Changing a minibinder against a Rikenellaceae Dabb family protein

The target is a Dabb family protein from Rikenellaceae.

Target sequence: MIEPKTKFSTMIRHIVMWKFRRDLEETPQQIAQEMKSRLEALNGKIDGLLRAEVGINIKETASSFDAVLTADFPTWEAMEAYKVNPLHVVISDYCKSRRLERVDVDYEV

Starting binder: SLAGMSEAQIEVLVDDIVDEKTRELGREVDAEGSKEAYRQFRIEMEELRARLLEEFLRERAQQ

Co-folded model of the target and the binder:
Amino acid sequence: MIEPKTKFSTMIRHIVMWKFRRDLEETPQQIAQEMKSRLEALNGKIDGLLRAEVGINIKETASSFDAVLTADFPTWEAMEAYKVNPLHVVISDYCKSRRLERVDVDYEV
Amino acid sequence: SLAGMSEAQIEVLVDDIVDEKTRELGREVDAEGSKEAYRQFRIEMEELRARLLEEFLRERAQQ
Repeated sequence: MIEPKTKFSTMIRHIVMWKFRRDLEETPQQIAQEMKSRLEALNGKIDGLLRAEVGINIKETASSFDAVLTADFPTWEAMEAYKVNPLHVVISDYCKSRRLERVDVDYEV
Repeated sequence: SLAGMSEAQIEVLVDDIVDEKTRELGREVDAEGSKEAYRQFRIEMEELRARLLEEFLRERAQQ
């Protein structure tokens, strides 16, 4: 028997997509895989990070990005703390030198 | 206000602004695809980031 979810539980879902540089020795797919490895390794290491999952794009079109992060937090404050957590900042620094675009959406679930 | 923000929080804010201001350039660089265009993009992005970070940290220090 599956227990119903409580109606008063809310989360913040943080979605980020990147398009990476094409001029590096690393390919966009290699950069995406490294981002996936580093970001998913944060699971269990940051208070308030309920999960982090990275998907890697498999079909390149004119509108395609290379990778997407889905990260869940119990509160807005937890998400803000994640952004400045040193473990995350190291990954963000890795990404900043390798990305052409970053877009995001944050919403309640 | 900047007065209540840590340096790390200011860096996040600056990075968001840089991403916004360089988005069109990134698309143009991707369409052109030359190594020189990519290099120039990175230089411009890093210079903008450095200028904004310096400005916001100086502004915070004045509060």

All structures and binding effects described here come from computation rather than measurement.

The first mutant changes D to Q at position 16, in the binder's first helix, where the aspartate forms a salt bridge with target R102. The modelled interface deteriorates sharply, and the binder can no longer be placed reliably. Glutamine can hydrogen bond but has no charge, so the ion pair probably matters. The starting design remains the template.

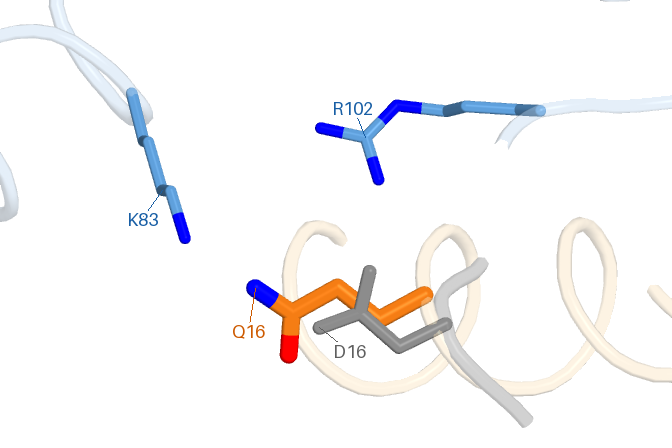
D to Q at position 16, overlaid on the earlier design's pose near K83 and R102, with the old side chain gray, the new one orange and target residues blue. Each close-up shows one of several predicted models, with close polar atoms joined by dashes; the text follows the consensus of the predictions, so the two can differ.

Next come G to A at position 26 and F to L at position 56. The glycine grazes target L100, while the phenylalanine has no consistent target contact. This mutant is predicted to bind worse, and its position is uncertain. Alanine may crowd a tight spot, but the two effects cannot be separated, and neither change is kept.

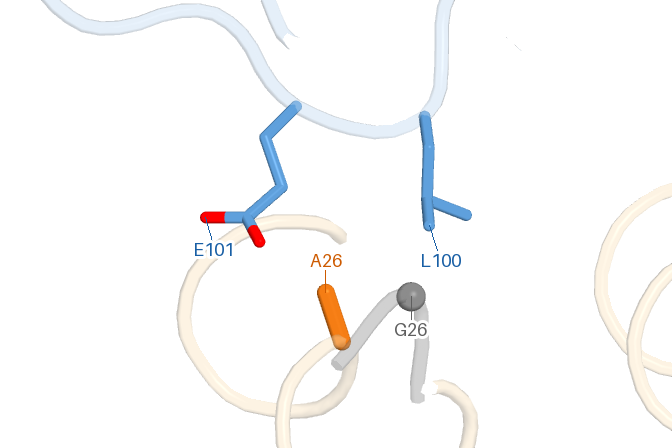
G to A at position 26, near target L100 and E101.

In the binder's second helix, R to K at position 42 replaces an arginine lying near the similarly charged target R21. Predicted binding is far worse, with no dependable placement, so the arginine stays. The contacts don't explain this, though lysine may miss arginine's broad, flat end while retaining the repulsion.

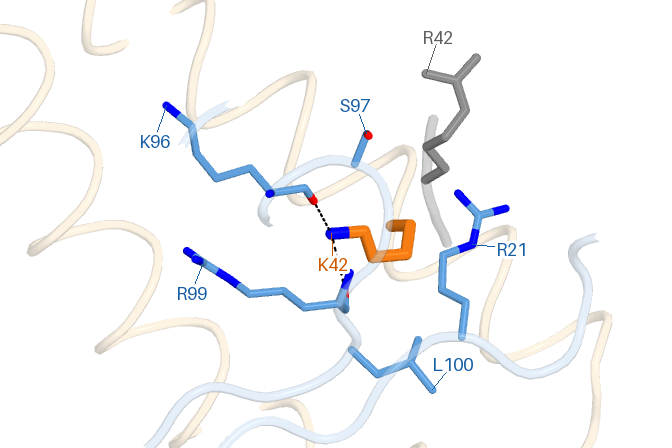
R to K at position 42, with target R21, K96, S97, R99 and L100.

D to N at position 15 alters a residue that rests against target K96 and forms a salt bridge with it. The modelled interface deteriorates badly, leaving the binding arrangement unresolved. Asparagine is nearly the same size, which points to the lost charge as the cause. The template is unchanged.

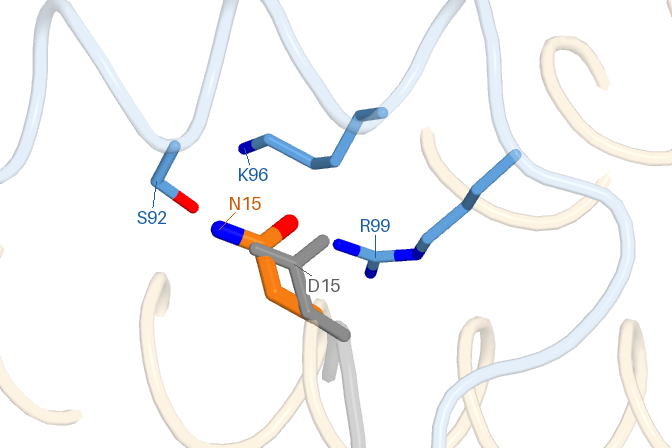
D to N at position 15, overlaid on the earlier design's pose beside target S92, K96 and R99.

The next mutant combines R to D at position 39 with R to E at position 49. Binder R39 makes no lasting contact, and R49 sits near the positive target K96. The modelled interface improves, and this becomes the template. E49 now lies against K96 in a salt bridge, while D39 pairs with target R21, although it also approaches the acidic target D23. Binder D19 and R23 gain salt bridges too. Acids plausibly suit this basic surface, but neither change can be credited alone.

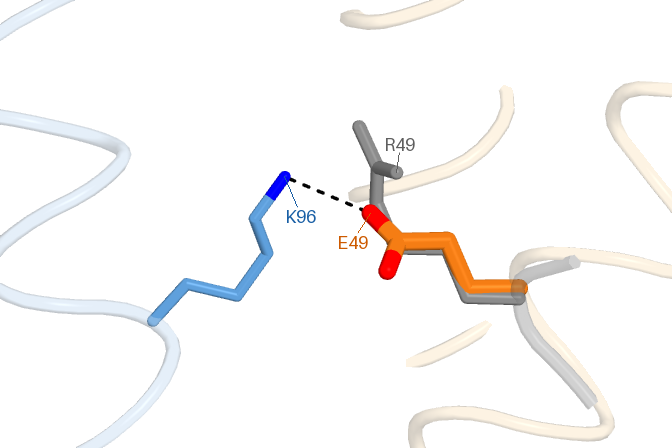
R to E at position 49, beside target K96.

R to W at position 23 replaces an arginine that leans on target E101, pairs with its charge and hydrogen bonds to the backbone of target R102. The mutant is predicted to bind much worse, has no well-defined placement and is dropped. Tryptophan's rigid, neutral ring probably cannot reproduce those polar interactions.

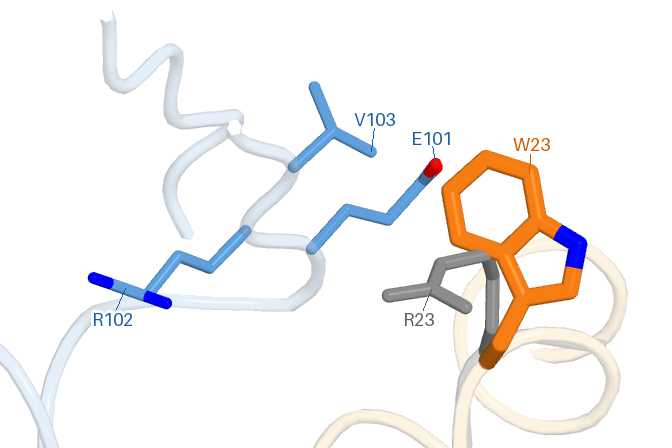
R to W at position 23, with target E101, R102 and V103.

With M to K at position 45, the residue replaced only brushes target R99. Here the modelled interface improves greatly, and K45 joins the template. The lysine hydrogen bonds to the backbone of R99, which methionine's side chain cannot do. That bond seems to outweigh both the nearby positive charge of R99 and the loss of the bridge from binder D39 to target R21.

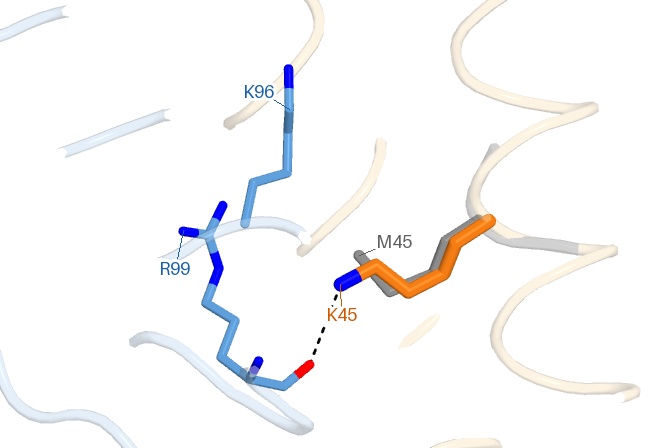
M to K at position 45, near target K96 and R99.

S to T at position 6 affects a binder loop with no regular target contact. Predicted binding is essentially unchanged. Threonine also stays clear of the target, which likely explains the indifference, and the template keeps serine.

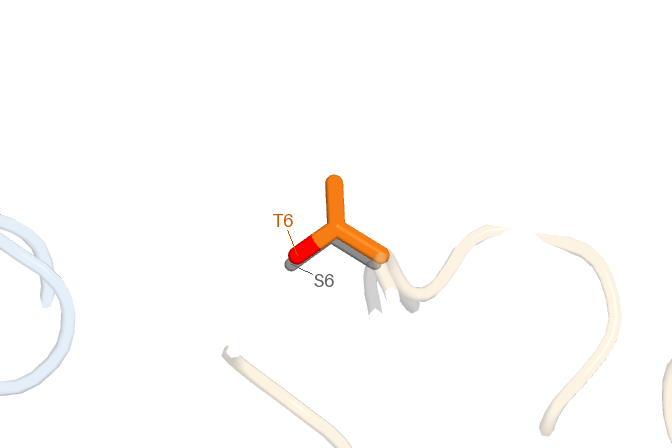
S to T at position 6, with no target residue close enough to show.

Another mutant pairs R to Q at position 27 with K to S at position 35. The arginine forms a salt bridge with target E101, whereas the lysine has no stable partner on the target. The modelled interface deteriorates, so both are discarded. Q27 still touches E101 and hydrogen bonds to it, but binder R23 loses its backbone bond to target R102. Trading an ion pair for a neutral bond is the likelier cause, though S35, which also makes no steady contact, could contribute.

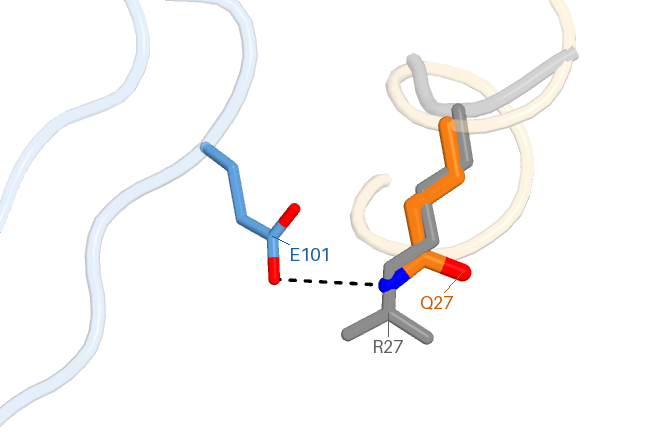
R to Q at position 27, beside target E101.

G to D at position 26 revisits the glycine that skims target L100. This one is predicted to bind far worse and is set aside. The aspartate presses on L100, and although binder D30 and K45 gain contacts, R23 no longer rests on target E101. An acid is a poor neighbor for leucine and glutamate, and the earlier alanine result is consistent with little room here.

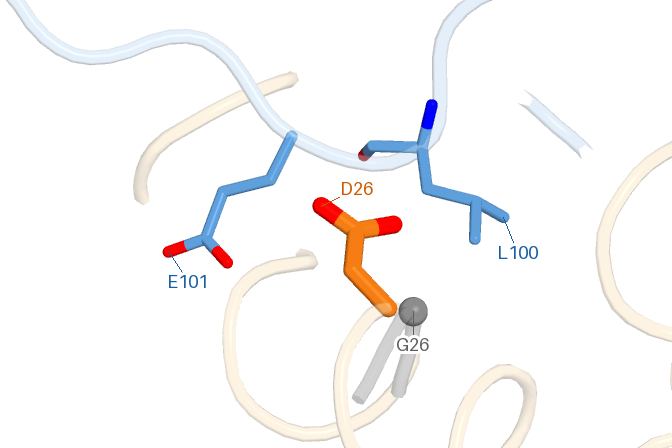
G to D at position 26, with target L100 and E101.

D to S at position 19 comes together with R to D at position 27. Binder D19 bridges target R99 and R102, and R27 pairs with target E101. The modelled interface deteriorates severely, and the template stands. S19 manages only a hydrogen bond to R99, while D27 faces the like charge of E101, despite a backbone-mediated hydrogen bond. Binder D15 shifts from target K96 to the two arginines, and R23 loses its salt bridge and backbone bond. Both changes probably upset the charge matching, in unknown shares.

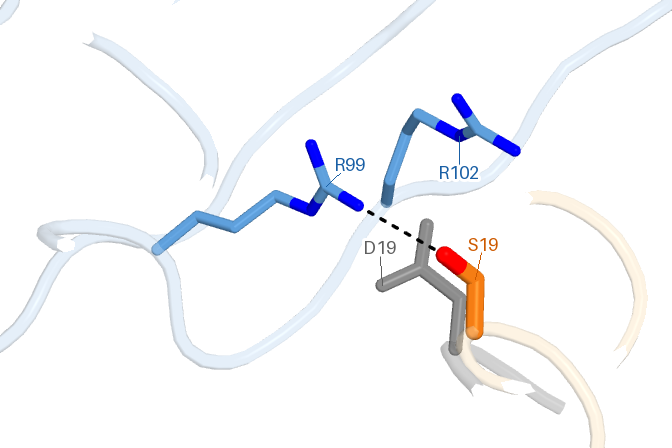
D to S at position 19, near target R99 and R102.

R to F at position 42 returns to the arginine beside target R21. The mutant is predicted to bind better and becomes the template. The ring nestles against target R21, S97, R98, R99 and L100, and binder V29 now reaches L100 as well. Phenylalanine removes a repulsion and offers a broad face to the leucine and the carbon-rich stems of the arginines, which may be why it suits a site where lysine fared poorly.

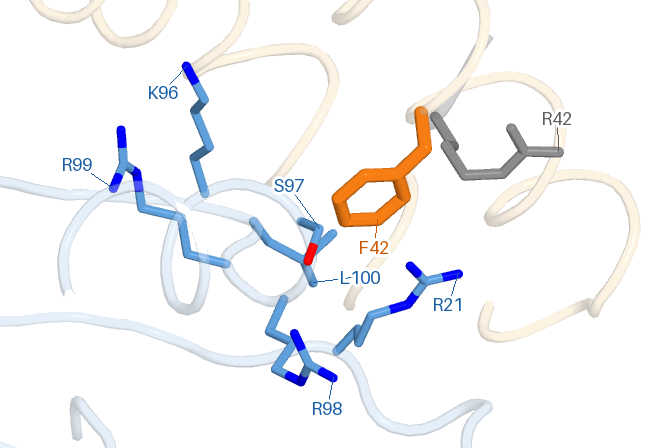
R to F at position 42, among target R21, K96, S97, R98, R99 and L100.

F to M at position 41 and F to V at position 42 replace adjacent rings, the first lying on target L100 and the second spanning R21 and S97 through L100. Predicted binding is much worse, so both rings stay. M41 still meets L100, but V42 hardly reaches R21, and binder K45 loses a hydrogen bond to the backbone of target K96. Valine looks too short for the site, although the methionine may share the blame.

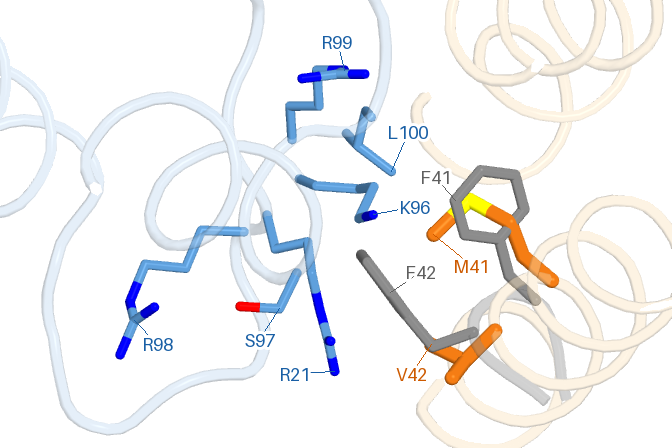
F to V at position 42 and F to M at position 41, with target R21, K96, S97, R98, R99 and L100.

The next changes are D to E at position 30 and L to I at position 52. Binder D30 pairs with target K19 and touches L100, while L52 has no persistent target contact. The modelled interface holds about level, and neither is adopted. E30 keeps both contacts and adds a bridge to target R22, a gain perhaps offset by its approach to target E60 and the loss of binder V29's contact with L100. I52 stays off the interface.

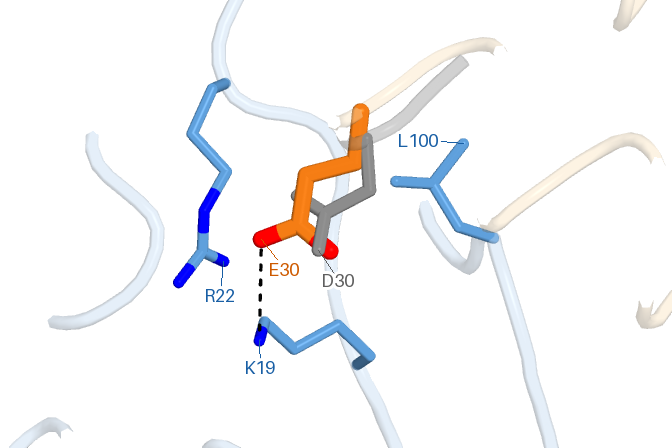
D to E at position 30, with target K19, R22 and L100.

Q to E at position 9 concerns a residue in faint contact with target V84. The mutant is predicted to bind about as well as the template, which is retained. Glutamate touches V84 just as lightly, and its charge apparently finds no partner.

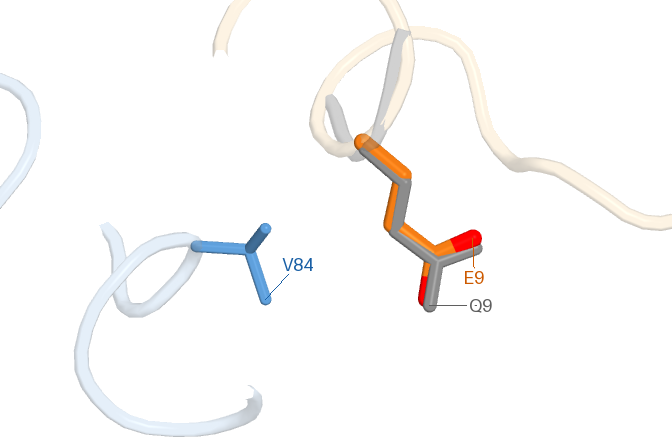
Q to E at position 9, near target V84.

D to N at position 30 is combined with K to E at position 45. The aspartate engages target K19 and L100, and the lysine hydrogen bonds to the backbone of target K96 and R99. The modelled interface deteriorates, and the pair is not kept. N30 still touches L100 but exchanges its salt bridge for a hydrogen bond to the backbone of target F20. E45 only grazes K96, and binder R23 loses its bridge to target E101. Either change could be responsible, but glutamate's inability to donate to backbone carbonyls is a plausible part of it.

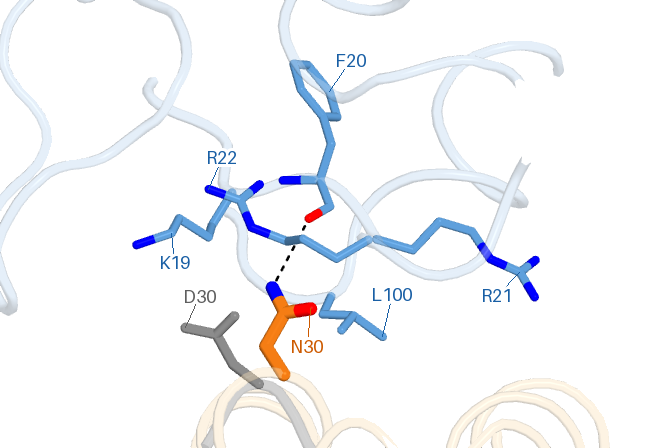
D to N at position 30, with target K19, F20, R21, R22 and L100.

The best design overall carries R to D at position 39, R to F at 42, M to K at 45 and R to E at 49. It is predicted to bind far better than the starting binder, with a confidently modelled interface.

Final binder: SLAGMSEAQIEVLVDDIVDEKTRELGREVDAEGSKEAYDQFFIEKEELEARLLEEFLRERAQQ

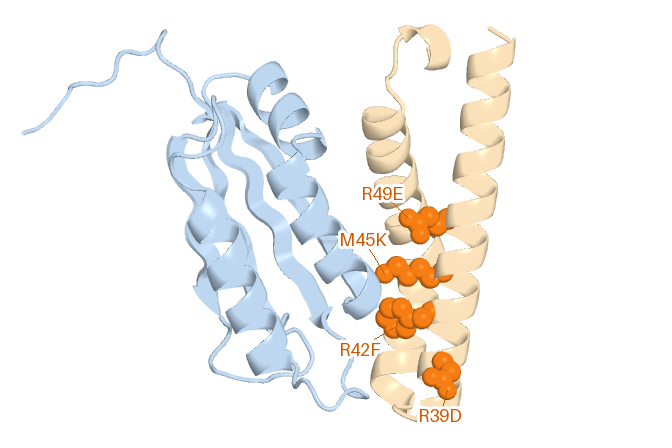
The final complex, with the target pale blue, the binder pale orange and side chains that differ from the start as orange spheres.

For this target, the predictions favor a first helix with matching charges: acids at binder positions 15, 16, 19 and 30 facing target K96, R102, R99 and K19, and arginines at 23 and 27 facing E101. On the second helix they favor an aromatic ring at 42, lysine at 45 to reach the target backbone, and acids at 39 and 49, which were only tested together. Binder V29, Y38 and F41 help cover target L100, while A8 and V12 rest on V84 and K83, though none of these was tested alone. Positions 6 and 9 appear tolerant of conservative changes. The predictions argue against neutralizing or reversing the paired charges, putting lysine or a small side chain at 42, or adding bulk in place of the glycine at 26.